# Mutations in an antibody Fv against EthD

The target is EthD, an ethyl tert-butyl ether degradation protein from the Terrabacteria group.

Target sequence: MHQFIALYRQPDDEAAFMKHYTEVHTPLVQKIPGLQSLQVTRLERNPMGGAPEFFLMAVMTYPDADTFKAAMNSPENAAAGKDLMGFAAGTVTLMTGRTLR

Starting Fv: VH: EVQLVESGGGLVQPGGSLRLSCAASGFSISTYMIHWVRQAPGKGLEWVASIYARLKKTYYADSVKGRFTISADTSKNTAYLQMNSLRAEDTAVYYCARNGVGFFIFAFDYWGQGTLVTVSS VL: DIQMTQSPSSLSASVGDRVTITCRASQSVFFFFAWYQQKPGKAPKLLIYSSSSLHSGVPSRFSGSRSGTDFTLTISSLQPEDFATYYCQQGLDLPYTFGQGTKVEIK

This is the structural model for those sequences.
Amino acid sequence: MHQFIALYRQPDDEAAFMKHYTEVHTPLVQKIPGLQSLQVTRLERNPMGGAPEFFLMAVMTYPDADTFKAAMNSPENAAAGKDLMGFAAGTVTLMTGRTLR
Amino acid sequence: EVQLVESGGGLVQPGGSLRLSCAASGFSISTYMIHWVRQAPGKGLEWVASIYARLKKTYYADSVKGRFTISADTSKNTAYLQMNSLRAEDTAVYYCARNGVGFFIFAFDYWGQGTLVTVSS
Amino acid sequence: DIQMTQSPSSLSASVGDRVTITCRASQSVFFFFAWYQQKPGKAPKLLIYSSSSLHSGVPSRFSGSRSGTDFTLTISSLQPEDFATYYCQQGLDLPYTFGQGTKVEIK
């Protein structure tokens, strides 16, 4: 499976960030064609001590390489990306990957 | 090699219909977004419609919604543009093009040579 | 709709000249931006995608850059085959839109 992963550092106003993420960003992501799942995890603890580097992780999963390529080049994906840059440009780190197991 | 070949252009009266074809080779049409872009004589480029056959997604410019229908036959590796209720302002060279390359990137990396549509009384 | 405004509309230059063409988007398009070259009677050819990345087979004399909503295409040393019309394009929002074109002519 192929994944698009977003890691978010702690924003200045977490309540406002989560309101926008839930009410505006999530609906845009859910319109992306070929998206198999969206998993959003609140990251709470660093087990080695101190504050975790990131407070939120979003994992978007696609079933195969061709579907992933299609989705990444879709106008729906572009709309989600535009919104992301509007509220999270300074806090988000993006990566892609594929599952090994 | 990647190729796109348009056909089906011609002269038609206002209110008439034409069907354009875009035959693809060197890649599978089902795994790329295919676009129709037109260019009126002496004018710039105007995006018309797009299809992503694998995802069953189609997109249209407002100027053609309800009149044009984009489709694909993946067994023939061919995209189509059905143009109905044609108007003089639809007169243009119609290109098909493939979307290419990368994440958060939108560019038409290969184009056909175009087919001329003339809508005139 | 996102308007793409090119400048200049046309220019005359000699072989060997440095040529600069600009394109302004009416709002941010981030990296959803491309440059195309079109010669008379031919289809457009992709030169630059993602604002600054050269498409395969494009000579290194072509370069692109972005500053906010302003995009620049530069030809460092103009060659005879570079006399053509150049178009910018945004791919962020529907409808996808092109600039009006810049015609580069021999002086």

The site is mainly a helical stretch from D66 to G86, with nearby loop and strand residues such as P33, D64 and F4. Binder residues are marked HC (heavy chain) or LC (light chain), and unmarked residues belong to the target. Numbering is sequential along each chain. All structures and outcomes here are computed, and none has been confirmed by experiment.

## 1. HC L55I and LC D93Y

If HC L55I and LC D93Y are engineered into the starting Fv, it is predicted to be a looser partner. Originally, HC L55 rests against P33 and A70, and LC D93 forms a salt bridge with K82. Tyrosine removes that negative charge, but the variant cannot be placed reliably, so neither mutation can be singled out.

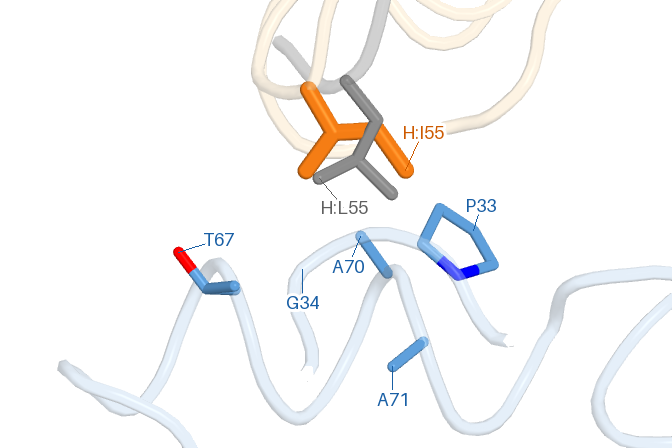
HC L55I near P33, T67 and A70, with the old side chain gray, the new one orange and target residues blue. These views use one predicted model apiece and draw its polar contacts as dashes; the discussion ignores those that don't recur across predictions.

## 2. HC M33S

With HC M33S, predicted affinity rises far above that of the starting Fv. Methionine lies against P75, whereas serine makes no lasting contact. However, HC Y52 leaves A70 to meet S74 and hydrogen-bond to the N73 backbone, while HC T31 shifts from D66 to K69. The smaller side chain may give its neighbours room to settle. This variant becomes the current lead.

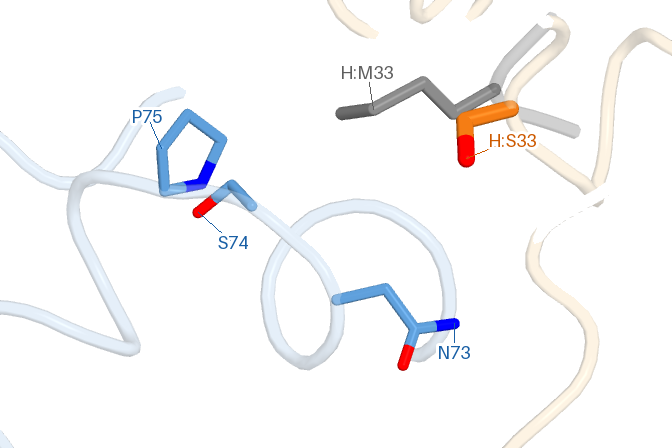
HC M33S beside N73, S74 and P75.

## 3. HC Y32W

The HC Y32W variant is predicted to bind about as strongly as the current lead. Either ring lies against K69, and HC T31 loses its contact with that lysine. The larger ring appears to add nothing, so tyrosine stays.

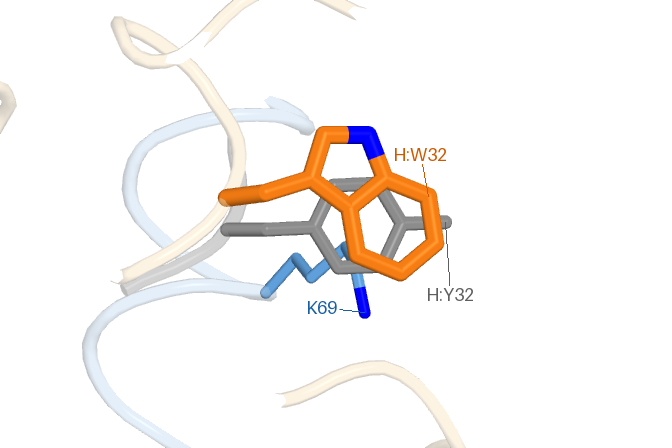
HC Y32W beside K69.

## 4. HC L55Y

The HC L55Y variant, modelled with the target, is a far weaker binder than the current lead. Tyrosine keeps leucine's contacts with P33 and A70 and adds S74. Around it, HC Y52 loses its hydrogen bond to N73, HC R54 its salt bridge to D64, and HC K57 its contact with P33. Fitting a hydroxyl-tipped ring into this largely nonpolar patch may displace CDR-H2.

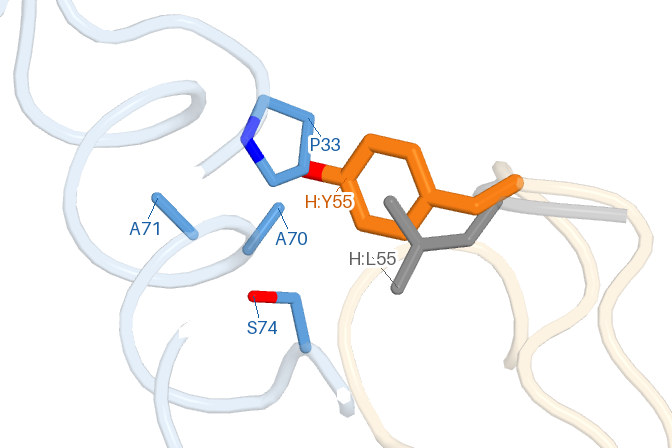
HC L55Y near P33, A70 and S74, with the old binder laid onto the new pose.

## 5. HC T31I and LC L92V

Consider HC T31I with LC L92V, which together improve predicted binding. HC I31 reaches D66 as well as K69, while LC V92 keeps K82 and gives up A78. The backbones of HC G102 and HC I105 gain hydrogen bonds to N73. Isoleucine may cover more of the helix than threonine does, though neither mutation is tested alone. Both enter the current lead.

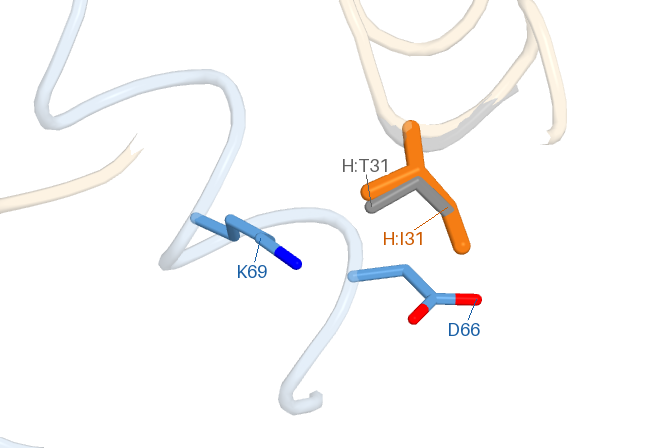
HC T31I beside D66 and K69.

## 6. HC Y59W and LC G91I

If HC Y59W and LC G91I are introduced, the target is expected to find the Fv a far looser partner. In the current lead, HC Y59 lies against P75 and E76 and hydrogen-bonds to E76, while LC G91 only grazes A78. Both mutations add bulk, but the variant has no reliable binding geometry to show the cause.

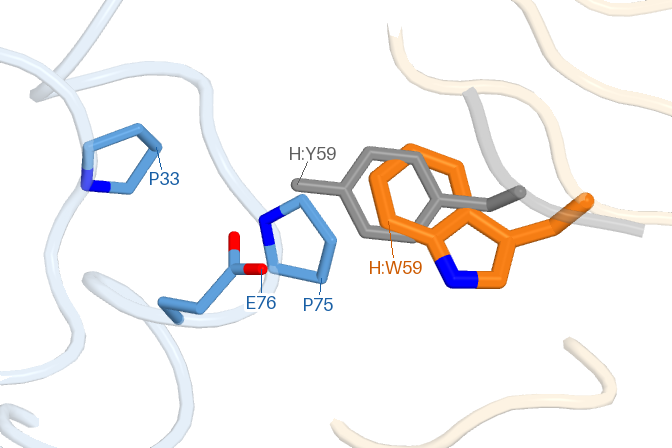
HC Y59W near P33, P75 and E76.

## 7. HC G100N and LC D93Q

With HC G100N and LC D93Q, computed affinity matches the current lead. HC N100 turns a glancing contact with N73 into a backbone hydrogen bond, and LC Q93 replaces the K82 salt bridge with a hydrogen bond. These effects may be small or may cancel. Neither mutation is kept.

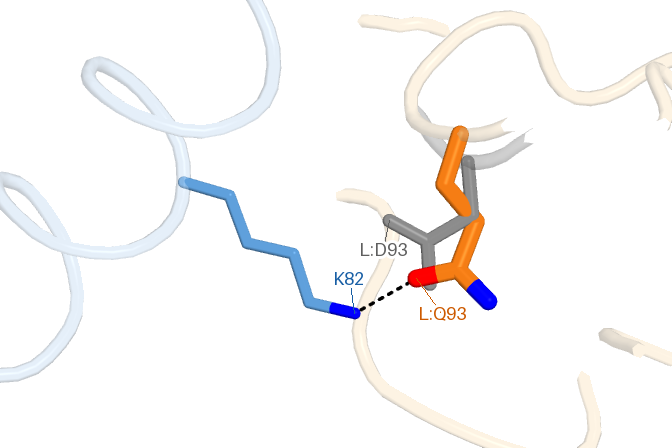
LC D93Q beside K82.

## 8. HC Y59K

In the prediction, the HC Y59K variant binds far less strongly than the current lead. Lysine could in principle pair with E76, yet it only brushes P75, and tyrosine's packing and hydrogen bond disappear. HC Y52 also loses N73, and HC R54 loses D64. This spot seems to need the ring and hydroxyl more than a complementary charge.

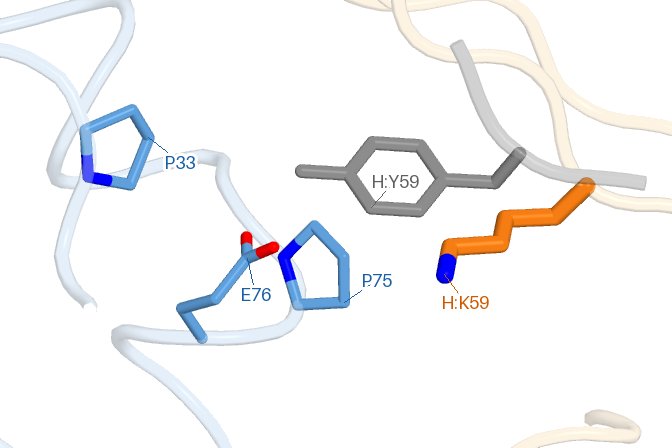
HC Y59K near P33, P75 and E76.

## 9. HC Y52K and HC F104I

The variant with HC Y52K and HC F104I is modelled as a far weaker binder. In the current lead, HC Y52 spans N73, S74 and P75 and hydrogen-bonds to the N73 backbone, while HC F104 meets F4. Two aromatic side chains go at once and no dependable complex emerges, so their effects cannot be separated.

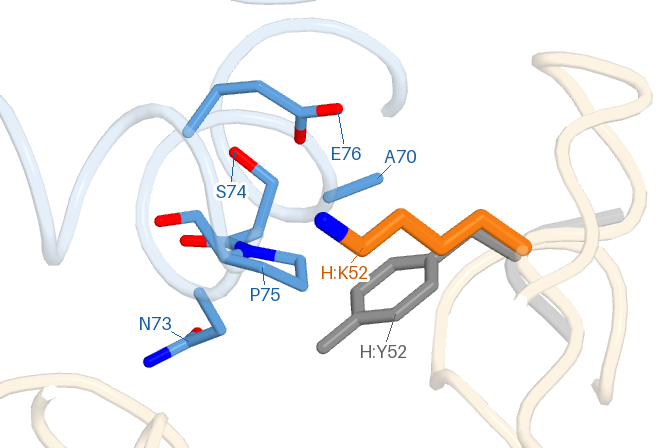
HC Y52K near N73, S74 and P75, with the variant laid onto the earlier design's pose.

## 10. HC Y52L and LC V92L

Consider HC Y52L with LC V92L, which greatly worsen predicted binding. HC L52 retains only S74, and the hydrogen bonds from HC Y52, HC G102 and HC I105 to N73 vanish. LC L92 regains A78. Since that leucine is present in earlier leads, losing the tyrosine is the likelier main cause.

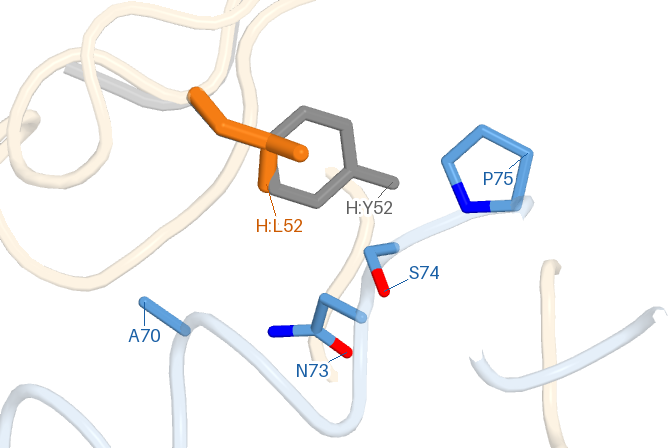
HC Y52L near A70, N73, S74 and P75.

## 11. HC Y52P

If HC Y52P is introduced alone, the Fv is predicted to be a far looser partner, with no trustworthy placement on the target. Proline cannot reproduce tyrosine's reach across N73 to P75 or its hydrogen bond, and it may also distort the CDR-H2 backbone.

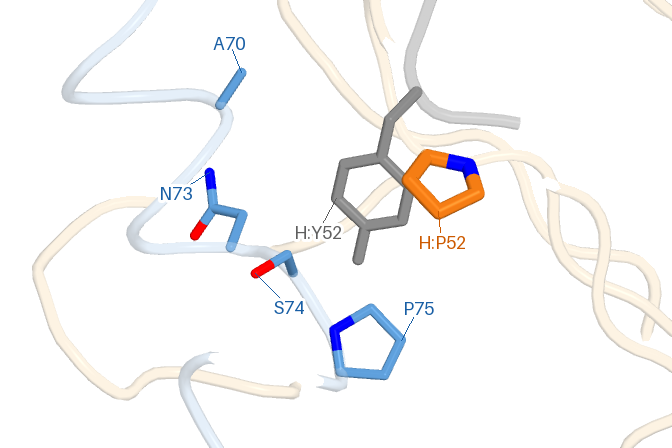
HC Y52P near A70, N73, S74 and P75.

## 12. HC F106Y and LC F31N

With HC F106Y and LC F31N, predicted affinity is level with the current lead. HC Y106 keeps the ring's contacts with N73 and A78 and adds hydrogen bonds to N77 and the backbones of M72 and A78. LC N31 gives up phenylalanine's contact with M85. A polar gain may offset a hydrophobic loss, and the pair is not adopted.

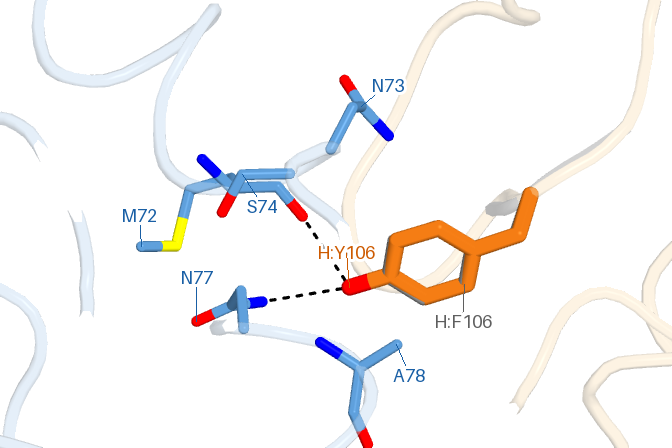
HC F106Y among M72, N73, N77 and A78.

## 13. HC L55F and HC F106Y

The variant with HC L55F and HC F106Y is computed to bind about as strongly as the current lead, which stays. HC Y106 makes the same new hydrogen bonds, and HC F55 extends beyond P33 and A70 to G34, T67 and A71. In exchange, HC R54 loses its bonds to D64 and T67, and HC Y59 its packing with E76. The gains and losses may balance.

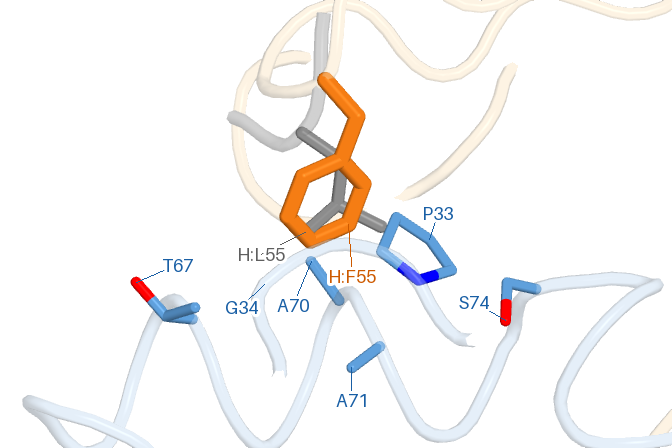
HC L55F near P33, G34, T67, A70 and A71.

## 14. LC S28R

The LC S28R variant, modelled in the complex, seems no different as a binder and is not kept. Serine and arginine both only skim K82, suggesting that this position is too peripheral for the added charge to matter.

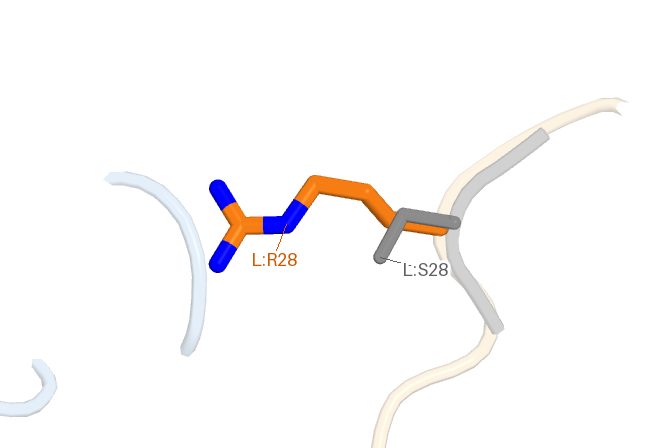
LC S28R, with no target residue close enough to be drawn.

## 15. HC Y59W

Consider HC Y59W alone, which sharply worsens predicted binding. Tryptophan keeps P75 but loses both the packing and the hydrogen bond with E76, and HC G102 and HC I105 lose their bonds to N73. As with lysine, E76 goes unengaged by this position, so an aromatic ring alone seems insufficient. This mutation could account for the outcome of variant 6.

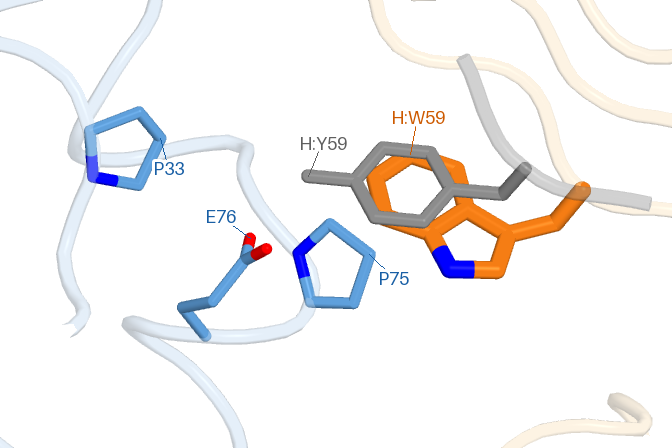
HC Y59W beside P33, P75 and E76.

## 16. HC I105S and LC D93E

If HC I105S and LC D93E are introduced, predicted binding is essentially unchanged, and the current lead stays. LC E93 preserves the salt bridge with K82. HC S105 has no stable contact, and the backbone hydrogen bonds from this position and HC G102 to N73 are lost. Their loss alone therefore probably does not explain variants 10 and 15.

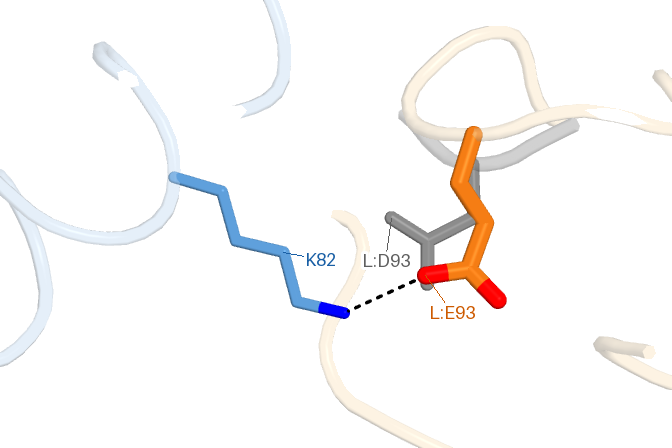
LC D93E beside K82.

## 17. HC V101W and HC F106Y

With HC V101W and HC F106Y, predicted affinity increases over the current lead. HC W101 keeps valine's contact with K69 and adds a hydrogen bond to its backbone. HC Y106 again bonds to M72, N77 and A78, while HC R54 gains packing against A70 and LC D93 against K82. Both new rings carry hydrogen-bond donors, which plausibly suit the target's accessible backbone. Neither is tested alone, and both join the current lead.

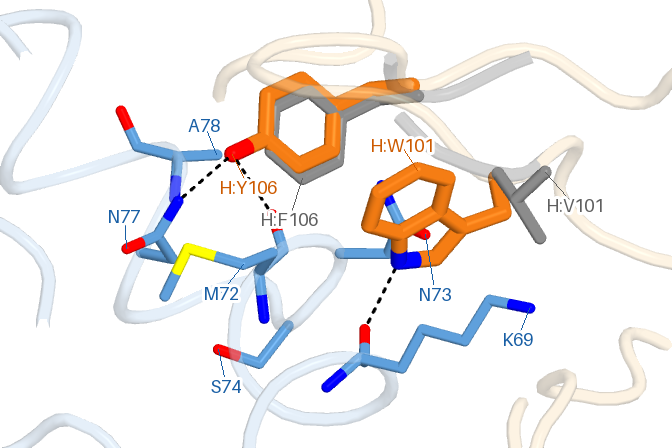
HC V101W and HC F106Y near K69, M72, N73, N77 and A78.

## 18. HC I31L and LC V92P

The variant with HC I31L and LC V92P is predicted to bind less strongly than the current lead and is dropped. HC L31 keeps D66 but loses K69. LC P92 still meets K82, and the LC S28 backbone gains a hydrogen bond to it. Either the lost K69 contact or proline's constraint on CDR-L3 could be responsible.

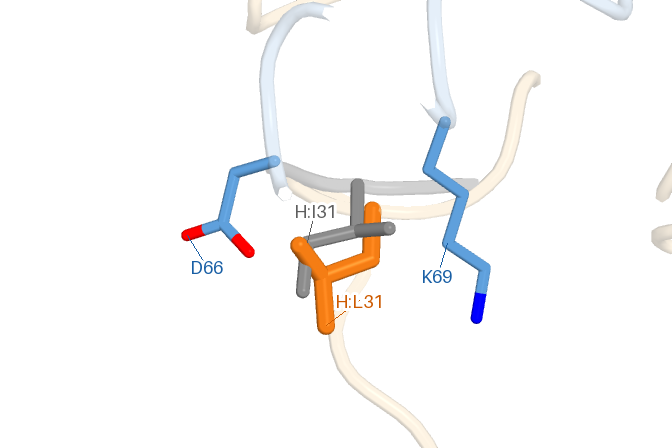
HC I31L beside D66 and K69.

## Final design

The best design is variant 17, carrying HC T31I, HC M33S, HC V101W, HC F106Y and LC L92V. It is predicted to bind far better than the starting Fv, with a confidently modelled interface.

Final Fv: VH: EVQLVESGGGLVQPGGSLRLSCAASGFSISIYSIHWVRQAPGKGLEWVASIYARLKKTYYADSVKGRFTISADTSKNTAYLQMNSLRAEDTAVYYCARNGWGFFIYAFDYWGQGTLVTVSS VL: DIQMTQSPSSLSASVGDRVTITCRASQSVFFFFAWYQQKPGKAPKLLIYSSSSLHSGVPSRFSGSRSGTDFTLTISSLQPEDFATYYCQQGVDLPYTFGQGTKVEIK

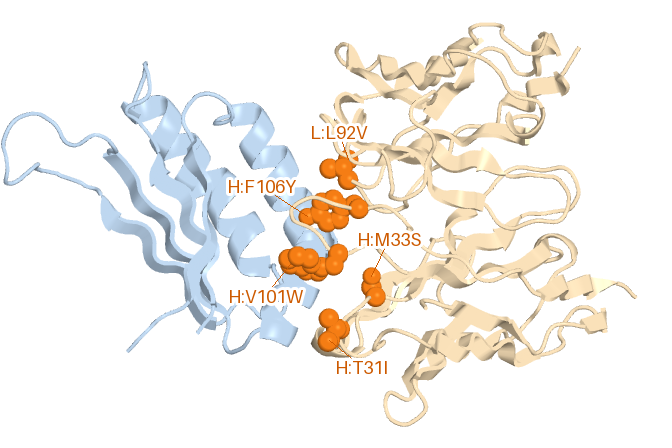
The final complex, with the target pale blue, the binder pale orange and side chains that differ from the start as orange spheres.

## What the target wants

The predictions favor tyrosines HC Y52 and HC Y59, which combine ring packing with hydrogen bonds along N73 to E76, and a small residue such as HC S33 nearby. HC L55 covers P33 and A70, flanked by salt bridges from HC R54 to D64 and from HC K57 to E76. Branched, nonpolar HC I31 spans D66 and K69.

In CDR-H3, they favor the hydrogen-bonding aromatics HC W101 and HC Y106 together, while HC F103 and HC F104 cover the hydrophobic surface around F4. LC F30, LC F31 and LC F32 gather around M85, and LC V92 and LC D93 meet K82. Glutamate or glutamine appears tolerable in place of that aspartate, each within a paired variant.

The predictions argue against replacing HC Y52 or HC Y59, restoring HC M33, or introducing HC L55Y. Added contacts seem to help most when the existing CDR-H2 interactions stay intact.